# Mutations in a three-helix minibinder against a DUF6922 domain

A phenylalanine on a helix, with a lysine one turn before it and an arginine in the stretch beyond, is the landmark of the site described here. It belongs to a DUF6922 domain-containing protein from Candidatus Woesebacteria. The binder is a 63-residue minibinder. Structures and binding verdicts alike are computed from predicted models, and none of them is measured.

Target sequence: MSSLPLYFKKLFWDIDFSTLEKDKNKEFIIERVLEFGDVCDFEDLKKLYSLEDIKNVLKNSRNLSFKSANFYALILKVPRKEVLCLRKPLIQRQDRF

Starting binder sequence: MSYEELAYRLFKIYHAAESGGMSPEELERAKRLVREVMKRTDDPNMLDFLDLVEEAIEEELRQ

Predicted structure:
Amino acid sequence: MSSLPLYFKKLFWDIDFSTLEKDKNKEFIIERVLEFGDVCDFEDLKKLYSLEDIKNVLKNSRNLSFKSANFYALILKVPRKEVLCLRKPLIQRQDRF
Amino acid sequence: MSYEELAYRLFKIYHAAESGGMSPEELERAKRLVREVMKRTDDPNMLDFLDLVEEAIEEELRQ
């Protein structure tokens, strides 16, 4: 049984939601919510995980779009240079989606 | 409105603009909000984010 809010199921369209475990799949769950979730999903994420855990995933993820990484660096007050997804060369700014 | 509340509102606009869920009138109002916030902030992280939101709005308006 998933220990996650059922509301999150929409974000995990590509797997069996019942197989997700809060502690075993922490990084995957956090990444999926940061990339595809809305404001309500992020508020629920903060109830499940510490801010430190969320920041660590933000910093070390290689799977976030520039859009999501930029927004959460702003919200979580993480310096952009500490976020791997934001340290990419800027020579392709027109491809920021 | 607090800074965090403003950032969340802009994020919702960004998602809505990208999904095609906004009318041209809503897009024009959102663009005006973005421009007003740009005038009122000197935070480089917010300015970078506002640029992303504005580009999404303008891309949708070009359709």
């Amino acid at each position: 049984m998933s220990s996650l809010p059922l509301y999150f199921k929409k974000l995990f369209w590509d797997i069996d939601f019942s197989t997700l475990e809060k502690d075993k799949n922490k990084e995957f769950i956090i990444e999926r919510v940061l990339e595809f979730g809305d404001v309500c999903d992020f508020e629920d994420l903060k109830k499940l995980y510490s801010l430190e855990d969320i920041k660590n995933v933000l910093k070390n993820s290689r799977n976030l779009s520039f859009k999501s990484a930029n927004f959460y660096a702003l919200i979580l007050k993480v310096p952009r240079k500490e976020v791997l997804c934001l340290r990419k060369p800027l020579i392709q700014r027109q491809d920021r989606f | 409105m607090s800074y965090e509340e403003l950032a969340y509102r802009l994020f919702k606009i960004y998602h809505a603009a990208e999904s095609g869920g906004m009318s041209p009138e809503e897009l024009e109002r959102a663009k005006r909000l973005v421009r007003e916030v740009m005038k009122r902030t000197d935070d480089p992280n917010m300015l970078d984010f506002l640029d992303l939101v504005e580009e999404a709005i303008e891309e949708e308006l070009r359709q």

The landmark is the target's Phe71. Around it lie Lys67, Asn70 and Leu74 on the target's helices, then a loop through Lys77, Val78 and Pro79 that leads to Arg80. The site is therefore greasy in the middle and positively charged at Lys67 and Arg80. The starting binder has no pose that the modelling can settle on, so its contacts cannot be described. It serves as the first template, and each mutant is compared with the template of the moment.

## Leucine in place of Phe49

Note on leucine in place of Phe49, in the binder's third helix: predicted binding stays put, and the template is unchanged. Neither the phenylalanine nor the leucine has a dependable placement against the target, so there are no contacts with which to explain the result. The mutation trades an aromatic ring for a smaller greasy side chain.

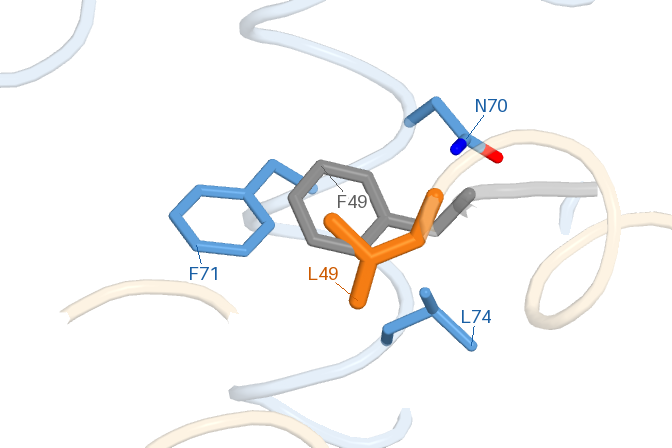
Leucine in place of Phe49 on the binder, with the old side chain in gray, the new one in orange and the target's Asn70, Phe71 and Leu74 in blue. These views use one predicted model apiece and draw its polar contacts as dashes; some don't hold up in repeat predictions, and the text doesn't count them.

## Serine, alanine and lysine in place of Ala7, Tyr8 and Phe11

Once serine replaces Ala7, alanine replaces Tyr8 and lysine replaces Phe11, all in the first helix, the binder is predicted to become a weaker one. The template stays as it was. No reliable pose exists before or after, so the contacts are silent. Together the mutations remove two aromatic side chains and add a positive charge, which probably suits a greasy site poorly, but the three cannot be told apart.

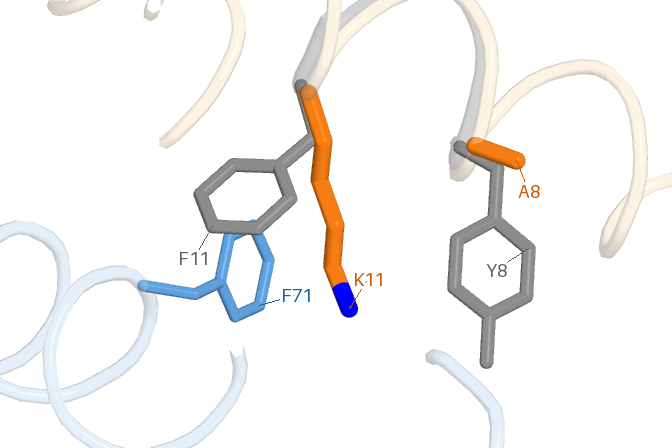
Alanine in place of Tyr8 and lysine in place of Phe11, with the old binder laid onto the new pose and the target's Phe71 drawn.

## Leucine in place of Phe11

With leucine in place of Phe11 in the first helix, the target is expected to associate with the binder far more readily than with the template. The mutant becomes the new template. The phenylalanine had no settled placement, whereas Leu11 rests against the target's Lys67 and Phe71. A likely reason is size: leucine stays greasy but is less bulky than phenylalanine.

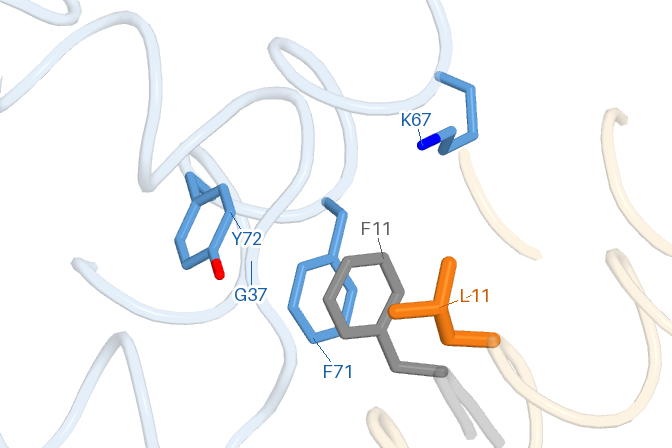
Leucine in place of Phe11 on the binder, beside the target's Gly37, Lys67, Phe71 and Tyr72.

## Arginine in place of Leu11, glutamate in place of Asp48

With arginine in place of Leu11 and glutamate in place of Asp48, in the third helix, predicted binding falls, and the template is kept. Leu11 had covered Lys67 and Phe71. The arginine side chain hydrogen-bonds to the backbone of the target's Gly37 and still lies against Phe71, but it gives up Lys67. Asp48 had formed a salt bridge with Arg80, and Glu48 touches that arginine without the bridge.

Elsewhere, the binder's Glu4 and Glu18 gain salt bridges with the target's Lys46 and Lys67, while Phe49 leaves Asn70 and Leu52 leaves Lys67. The new polar contacts do not make up the difference in the prediction. Placing a positive arginine near the positive Lys67 may contribute, though the two mutations are not separated.

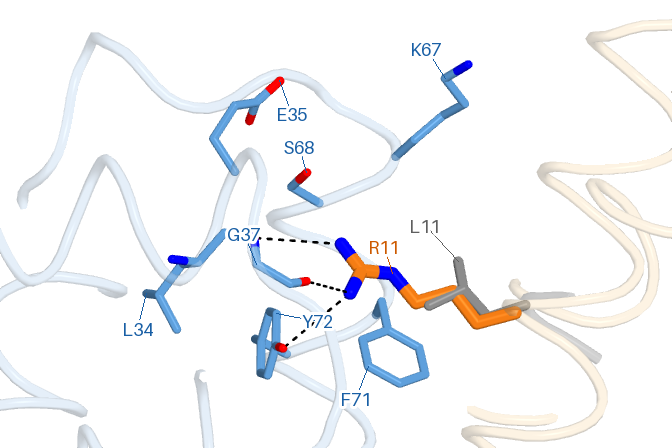
Arginine in place of Leu11, with the target's Leu34, Glu35, Gly37, Lys67, Ser68, Phe71 and Tyr72 drawn.

## Arginine in place of Lys39

Taken alone, the mutant with arginine in place of Lys39 may well bind the target as tightly as the template, according to the prediction. The template does not change. Position 39 is in the second helix, and neither side chain keeps a lasting contact with the target. The mutation also preserves the positive charge, so a level result is unsurprising.

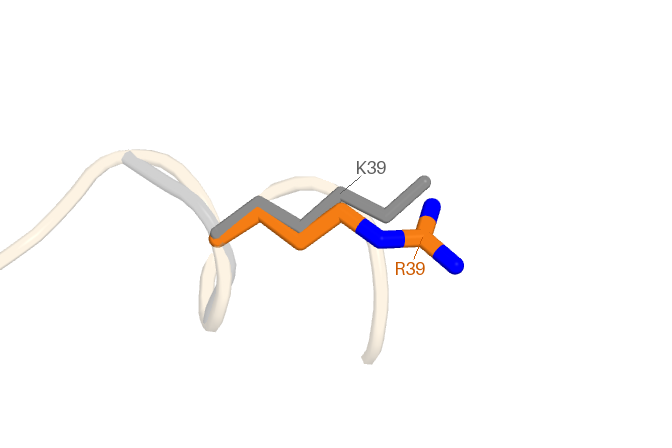
Arginine in place of Lys39 on the binder, with no target residue close enough to be drawn.

## Arginine, alanine and alanine in place of Lys12, Asp48 and Glu55

Note on arginine in place of Lys12 in the first helix, with alanine in place of both Asp48 and Glu55 in the third: predicted binding goes up by a large margin. All three mutations are carried into the new template.

Only position 48 meets the target. Asp48 had both touched Arg80 and bridged to it; Ala48 keeps the touch and loses the salt bridge. Positions 12 and 55 have no steady contact before or after. The contacts do not explain so large a gain, and none of the three mutations can be given the credit.

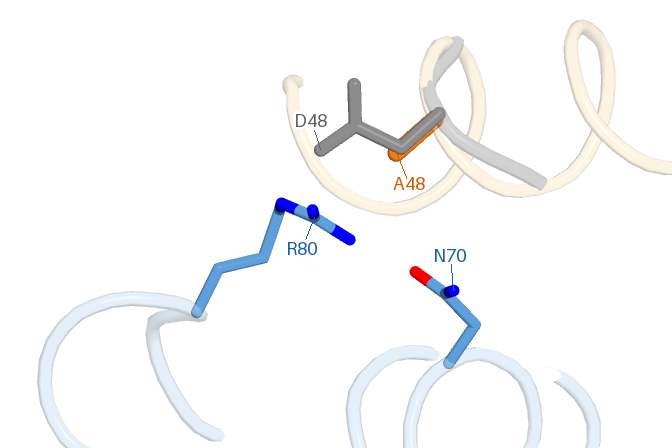
Alanine in place of Asp48 on the binder, beside the target's Asn70 and Arg80.

## Phenylalanine, aspartate and aspartate in place of Leu11, Asn45 and Ala48

Once phenylalanine replaces Leu11 and aspartate replaces both Asn45 and Ala48, the binder becomes a far weaker one by prediction. The template is retained. In it, Leu11 covers Lys67 and Phe71, and Ala48 lies against Arg80. Asn45, at the start of the third helix, hydrogen-bonds through its side chain to the backbone of the target's Ala73 and Val78 while resting against Leu74 and Arg80.

In the mutant the pose is no longer dependable, and all of these contacts go with it. The bulk of phenylalanine at position 11 is one plausible cause, but the mutations at 45 and 48 may matter as much.

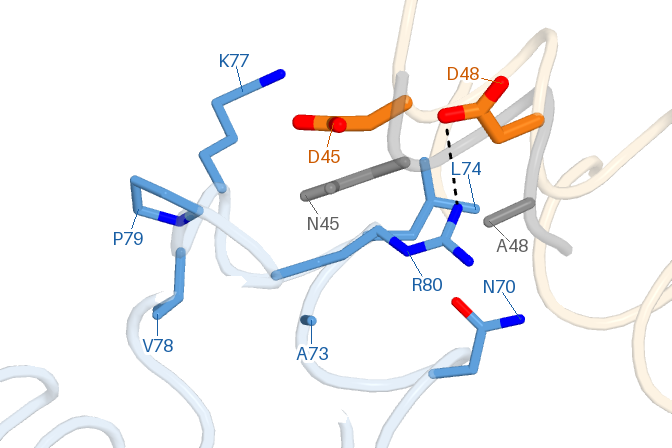
Aspartate in place of Asn45 and Ala48, with the target's Asn70, Ala73, Leu74, Lys77, Val78, Pro79 and Arg80 drawn.

## Serine in place of Asp42

With serine in place of Asp42, the target is predicted to associate with the binder about as readily as with the template, which stays in place. Residue 42 sits in the loop before the third helix. Neither the aspartate nor the serine holds a contact with the target, so removing this negative charge appears to be of little consequence.

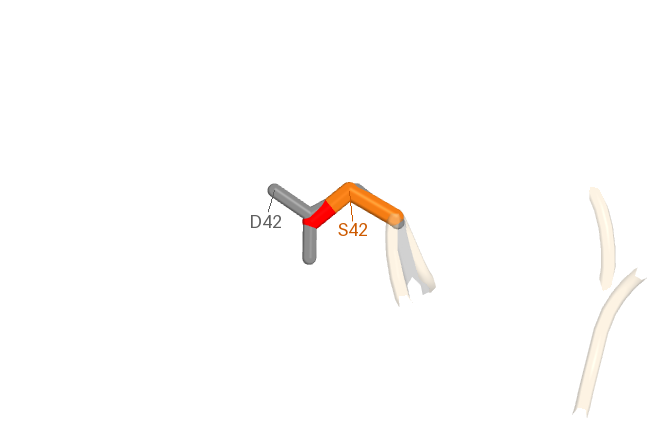
Serine in place of Asp42 on the binder, with no target residue close enough to be drawn.

## Phenylalanine in place of Leu11 and Met46

With phenylalanine in place of both Leu11 and Met46, predicted binding falls steeply, and the template is kept. Leu11 had rested on Lys67 and Phe71, and Met46, in the third helix, on Leu74. The mutant has no trustworthy pose, so neither contact can be claimed for it. Both mutations put a rigid aromatic ring where a more compact or more flexible greasy side chain had been, which may fit less well, though their shares are unknown.

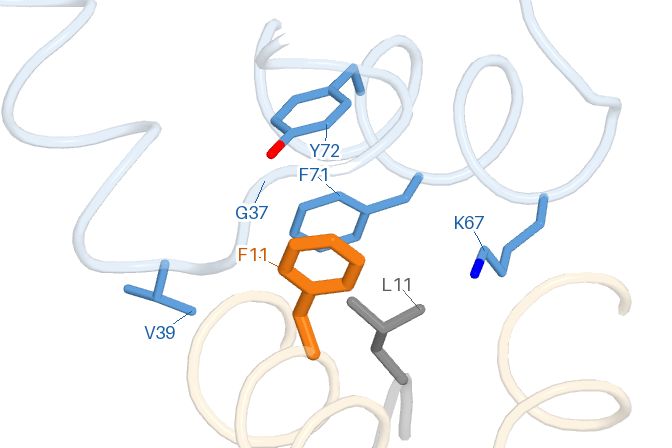
Phenylalanine in place of Leu11, beside the target's Gly37, Val39, Lys67, Phe71 and Tyr72.

## Leucine, leucine and isoleucine in place of Ala7, Phe49 and Ala55

Taken together, leucine in place of Ala7, leucine in place of Phe49 and isoleucine in place of Ala55 may well give a mutant that binds the target far less tightly than the template, on the prediction. None is carried forward. In the template, the small Ala7 lies against Leu74, and Phe49 spans Asn70, Phe71 and Leu74. Ala55 has no steady contact.

The mutant loses its dependable pose. Extra bulk at position 7 and a missing ring at position 49 are both possible reasons, and the trial does not choose between them.

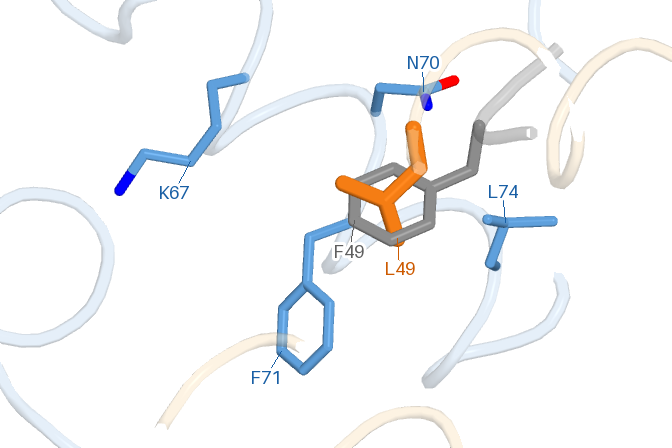
Leucine in place of Phe49, with the target's Lys67, Asn70, Phe71 and Leu74 drawn.

## Phenylalanine, methionine and valine in place of Tyr8, Phe49 and Ala56

Note on phenylalanine in place of Tyr8, methionine in place of Phe49 and valine in place of Ala56: predicted binding goes down by a large margin, and the template stands. Tyr8 rests against Val39, Phe71 and Ile75, and Phe8 keeps all three. Met49 still meets Phe71 and Leu74 but gives up Asn70. Position 56 has no lasting contact either way.

The visible losses are small beside the predicted drop. The lost aromatic ring at 49 may play a part, but the contacts do not account for the whole effect.

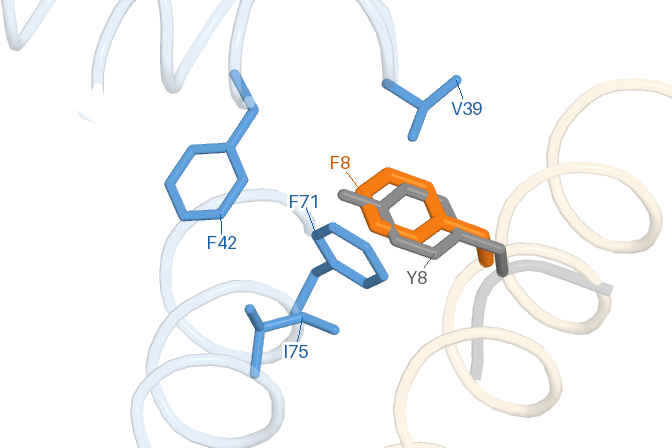
Phenylalanine in place of Tyr8, beside the target's Val39, Phe42, Phe71 and Ile75.

## Asparagine in place of Glu4, valine in place of Leu52

Once asparagine replaces Glu4 in the first helix and valine replaces Leu52 in the third, the binder is predicted to become a tighter one. Both mutations enter the new template. Glu4 had sat near the target's Glu43, a like charge; Asn4 rests against Ile75 instead. Leu52 had covered Phe66 and Lys67, and Val52 covers both and reaches Asn70 as well.

The binder's His15 loses its contact with Lys67, evidently without cancelling the gain. Relief from the like-charge pairing is a reasonable partial explanation, but the two mutations arrive together.

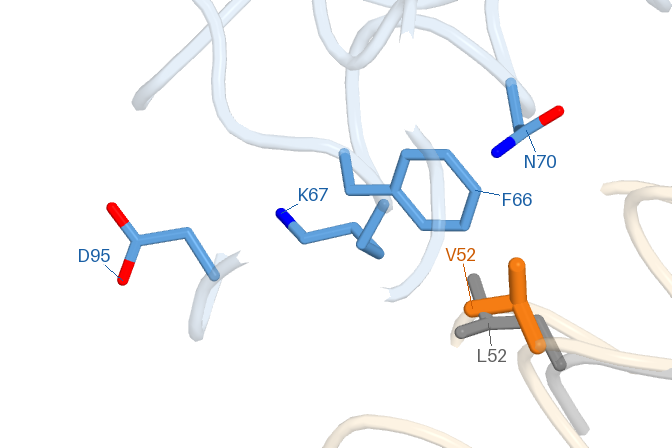
Valine in place of Leu52 on the binder, with the target's Phe66, Lys67, Asn70 and Asp95 drawn.

## Threonine, serine and leucine in place of Tyr8, Asp42 and Val52

With threonine in place of Tyr8, serine in place of Asp42 and leucine in place of Val52, the target is expected to associate with the binder far less readily than with the template, which is kept. Tyr8 had lain against Val39, Phe71 and Ile75; Thr8 only grazes the first two. Leu52 gives up Asn70 again, and position 42 remains out of contact.

His15 regains Lys67, while Asn45 loses Arg80. The small, non-aromatic threonine probably covers Phe71 poorly, although the change at position 52 could also contribute.

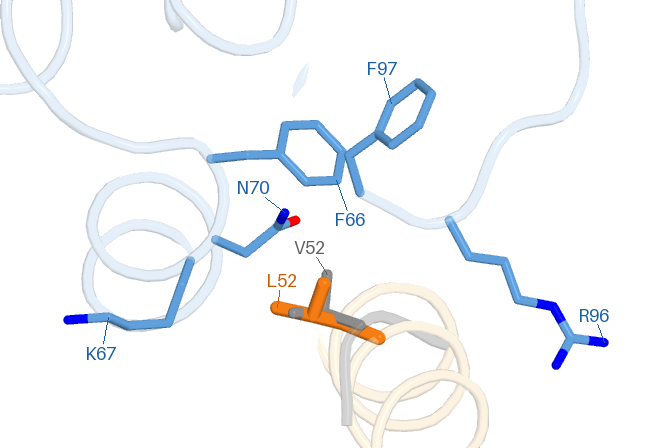
Leucine in place of Val52, beside the target's Phe66, Lys67, Asn70, Arg96 and Phe97.

## Phenylalanine in place of His15, glycine in place of Ala48

With phenylalanine in place of His15 and glycine in place of Ala48, predicted binding falls, and the template is unchanged. His15, in the first helix, had only brushed Lys67, and Phe15 makes a fuller contact there. Ala48 had rested against Arg80, whereas Gly48 merely skims Asn70 and Arg80. Glycine has no side chain to offer, which may outweigh the improvement at position 15, but the trial does not isolate either mutation.

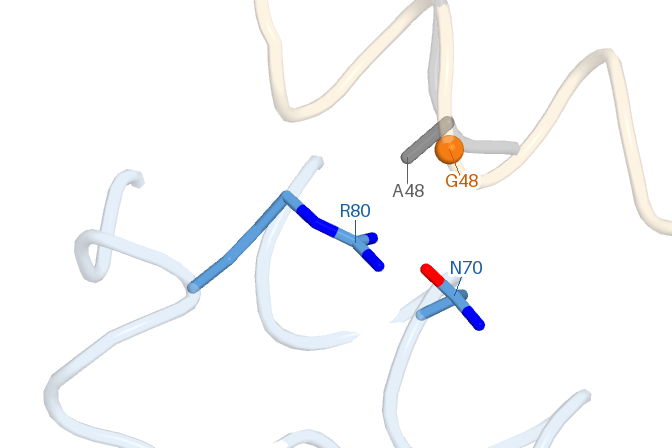
Glycine in place of Ala48 on the binder, beside the target's Asn70 and Arg80.

## Asparagine in place of Tyr8, leucine in place of Asn45

Taken as a pair, asparagine in place of Tyr8 and leucine in place of Asn45 may well leave a mutant that binds far less tightly than the template, by prediction. Neither is carried forward. The template's Tyr8 covers Val39, Phe71 and Ile75, and its Asn45 hydrogen-bonds to the backbone of Ala73 and Val78. The mutant has no reliable pose. Leucine cannot make side-chain hydrogen bonds, and asparagine lacks the aromatic ring, so each swap plausibly harms its own patch.

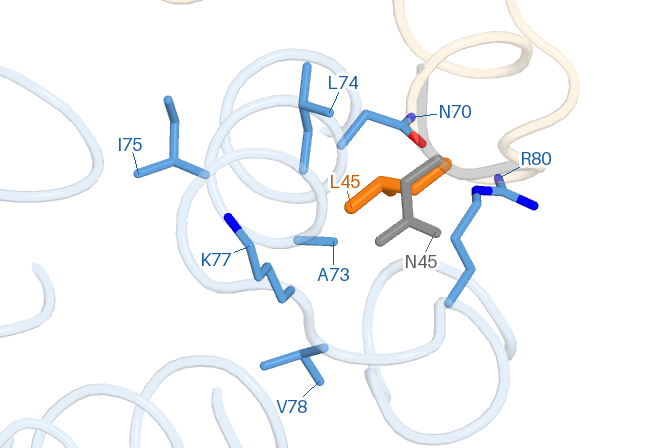
Leucine in place of Asn45, laid onto the earlier design's pose, with the target's Asn70, Ala73, Leu74, Ile75, Lys77, Val78 and Arg80 drawn.

## Aspartate in place of Tyr14, serine in place of Asn45

Note on aspartate in place of Tyr14 and serine in place of Asn45: predicted binding goes down sharply, and the template holds. Tyr14, in the first helix, had lain against Lys67, and Asn45 had held its two backbone hydrogen bonds. No dependable pose remains. Aspartate carries the charge opposite to Lys67, yet that does not rescue the mutant. Serine is polar but shorter than asparagine, so it may not reach the same partners.

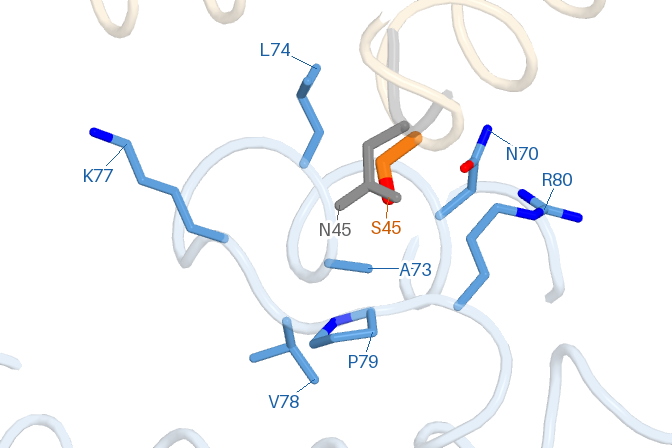
Serine in place of Asn45, beside the target's Asn70, Ala73, Leu74, Lys77, Val78, Pro79 and Arg80.

## The resulting binder

The best design by prediction is the template that gained Asn4 and Val52. It also carries Leu11, Arg12, Ala48 and Ala55, and it is predicted to bind far better than the starting binder, with a confidently modelled interface.

Final binder sequence: MSYNELAYRLLRIYHAAESGGMSPEELERAKRLVREVMKRTDDPNMLAFLDVVEAAIEEELRQ

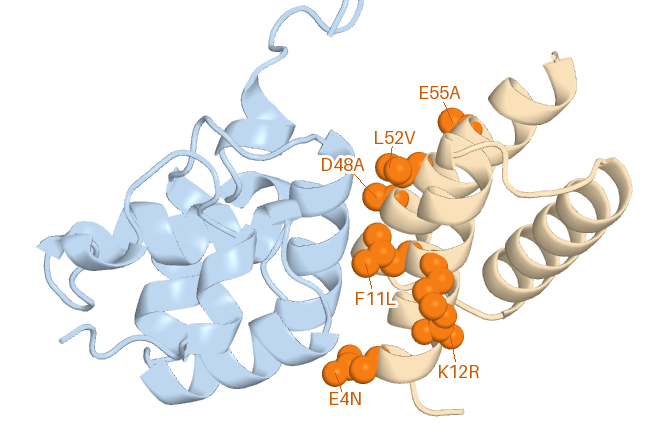
The whole final complex, with the target in pale blue, the binder in pale orange and the side chains that differ from the start shown as orange spheres.

## What this target wants from a binder

The predictions favor a greasy face built from the first and third helices and laid over Phe71 and Leu74. Position 11 gives the clearest lesson, because leucine alone brings a large predicted gain over phenylalanine. Lysine, arginine and a return to phenylalanine all accompany predicted losses there, though always alongside other mutations.

Position 8 appears to want an aromatic side chain over Val39, Phe71 and Ile75. Alanine, threonine and asparagine all coincide with weaker predicted binding, and so does phenylalanine, so tyrosine is the safest choice. Phenylalanine is favored at position 49, where leucine and methionine accompany large predicted losses once a pose exists. Position 7 seems to want a small alanine against Leu74.

Asn45 is the main polar anchor, with its side chain hydrogen-bonded to the backbone of Ala73 and Val78. Aspartate, leucine and serine there all coincide with a lost pose, but never as single mutations. Close to Arg80, a small alanine at position 48 is favored over glycine, and the salt bridge from an acidic residue appears dispensable. Near Lys67, Tyr14 and a greasy residue at position 52 serve well, with valine slightly broader in reach than leucine.

At position 4, a neutral asparagine avoids crowding the target's Glu43 with a like charge. Changes at positions 39 and 42, away from the target, are predicted to matter little. What the predictions advise against is bulk at position 11, loss of the ring at position 8 or 49, and any swap of Asn45 made without a replacement for its hydrogen bonds.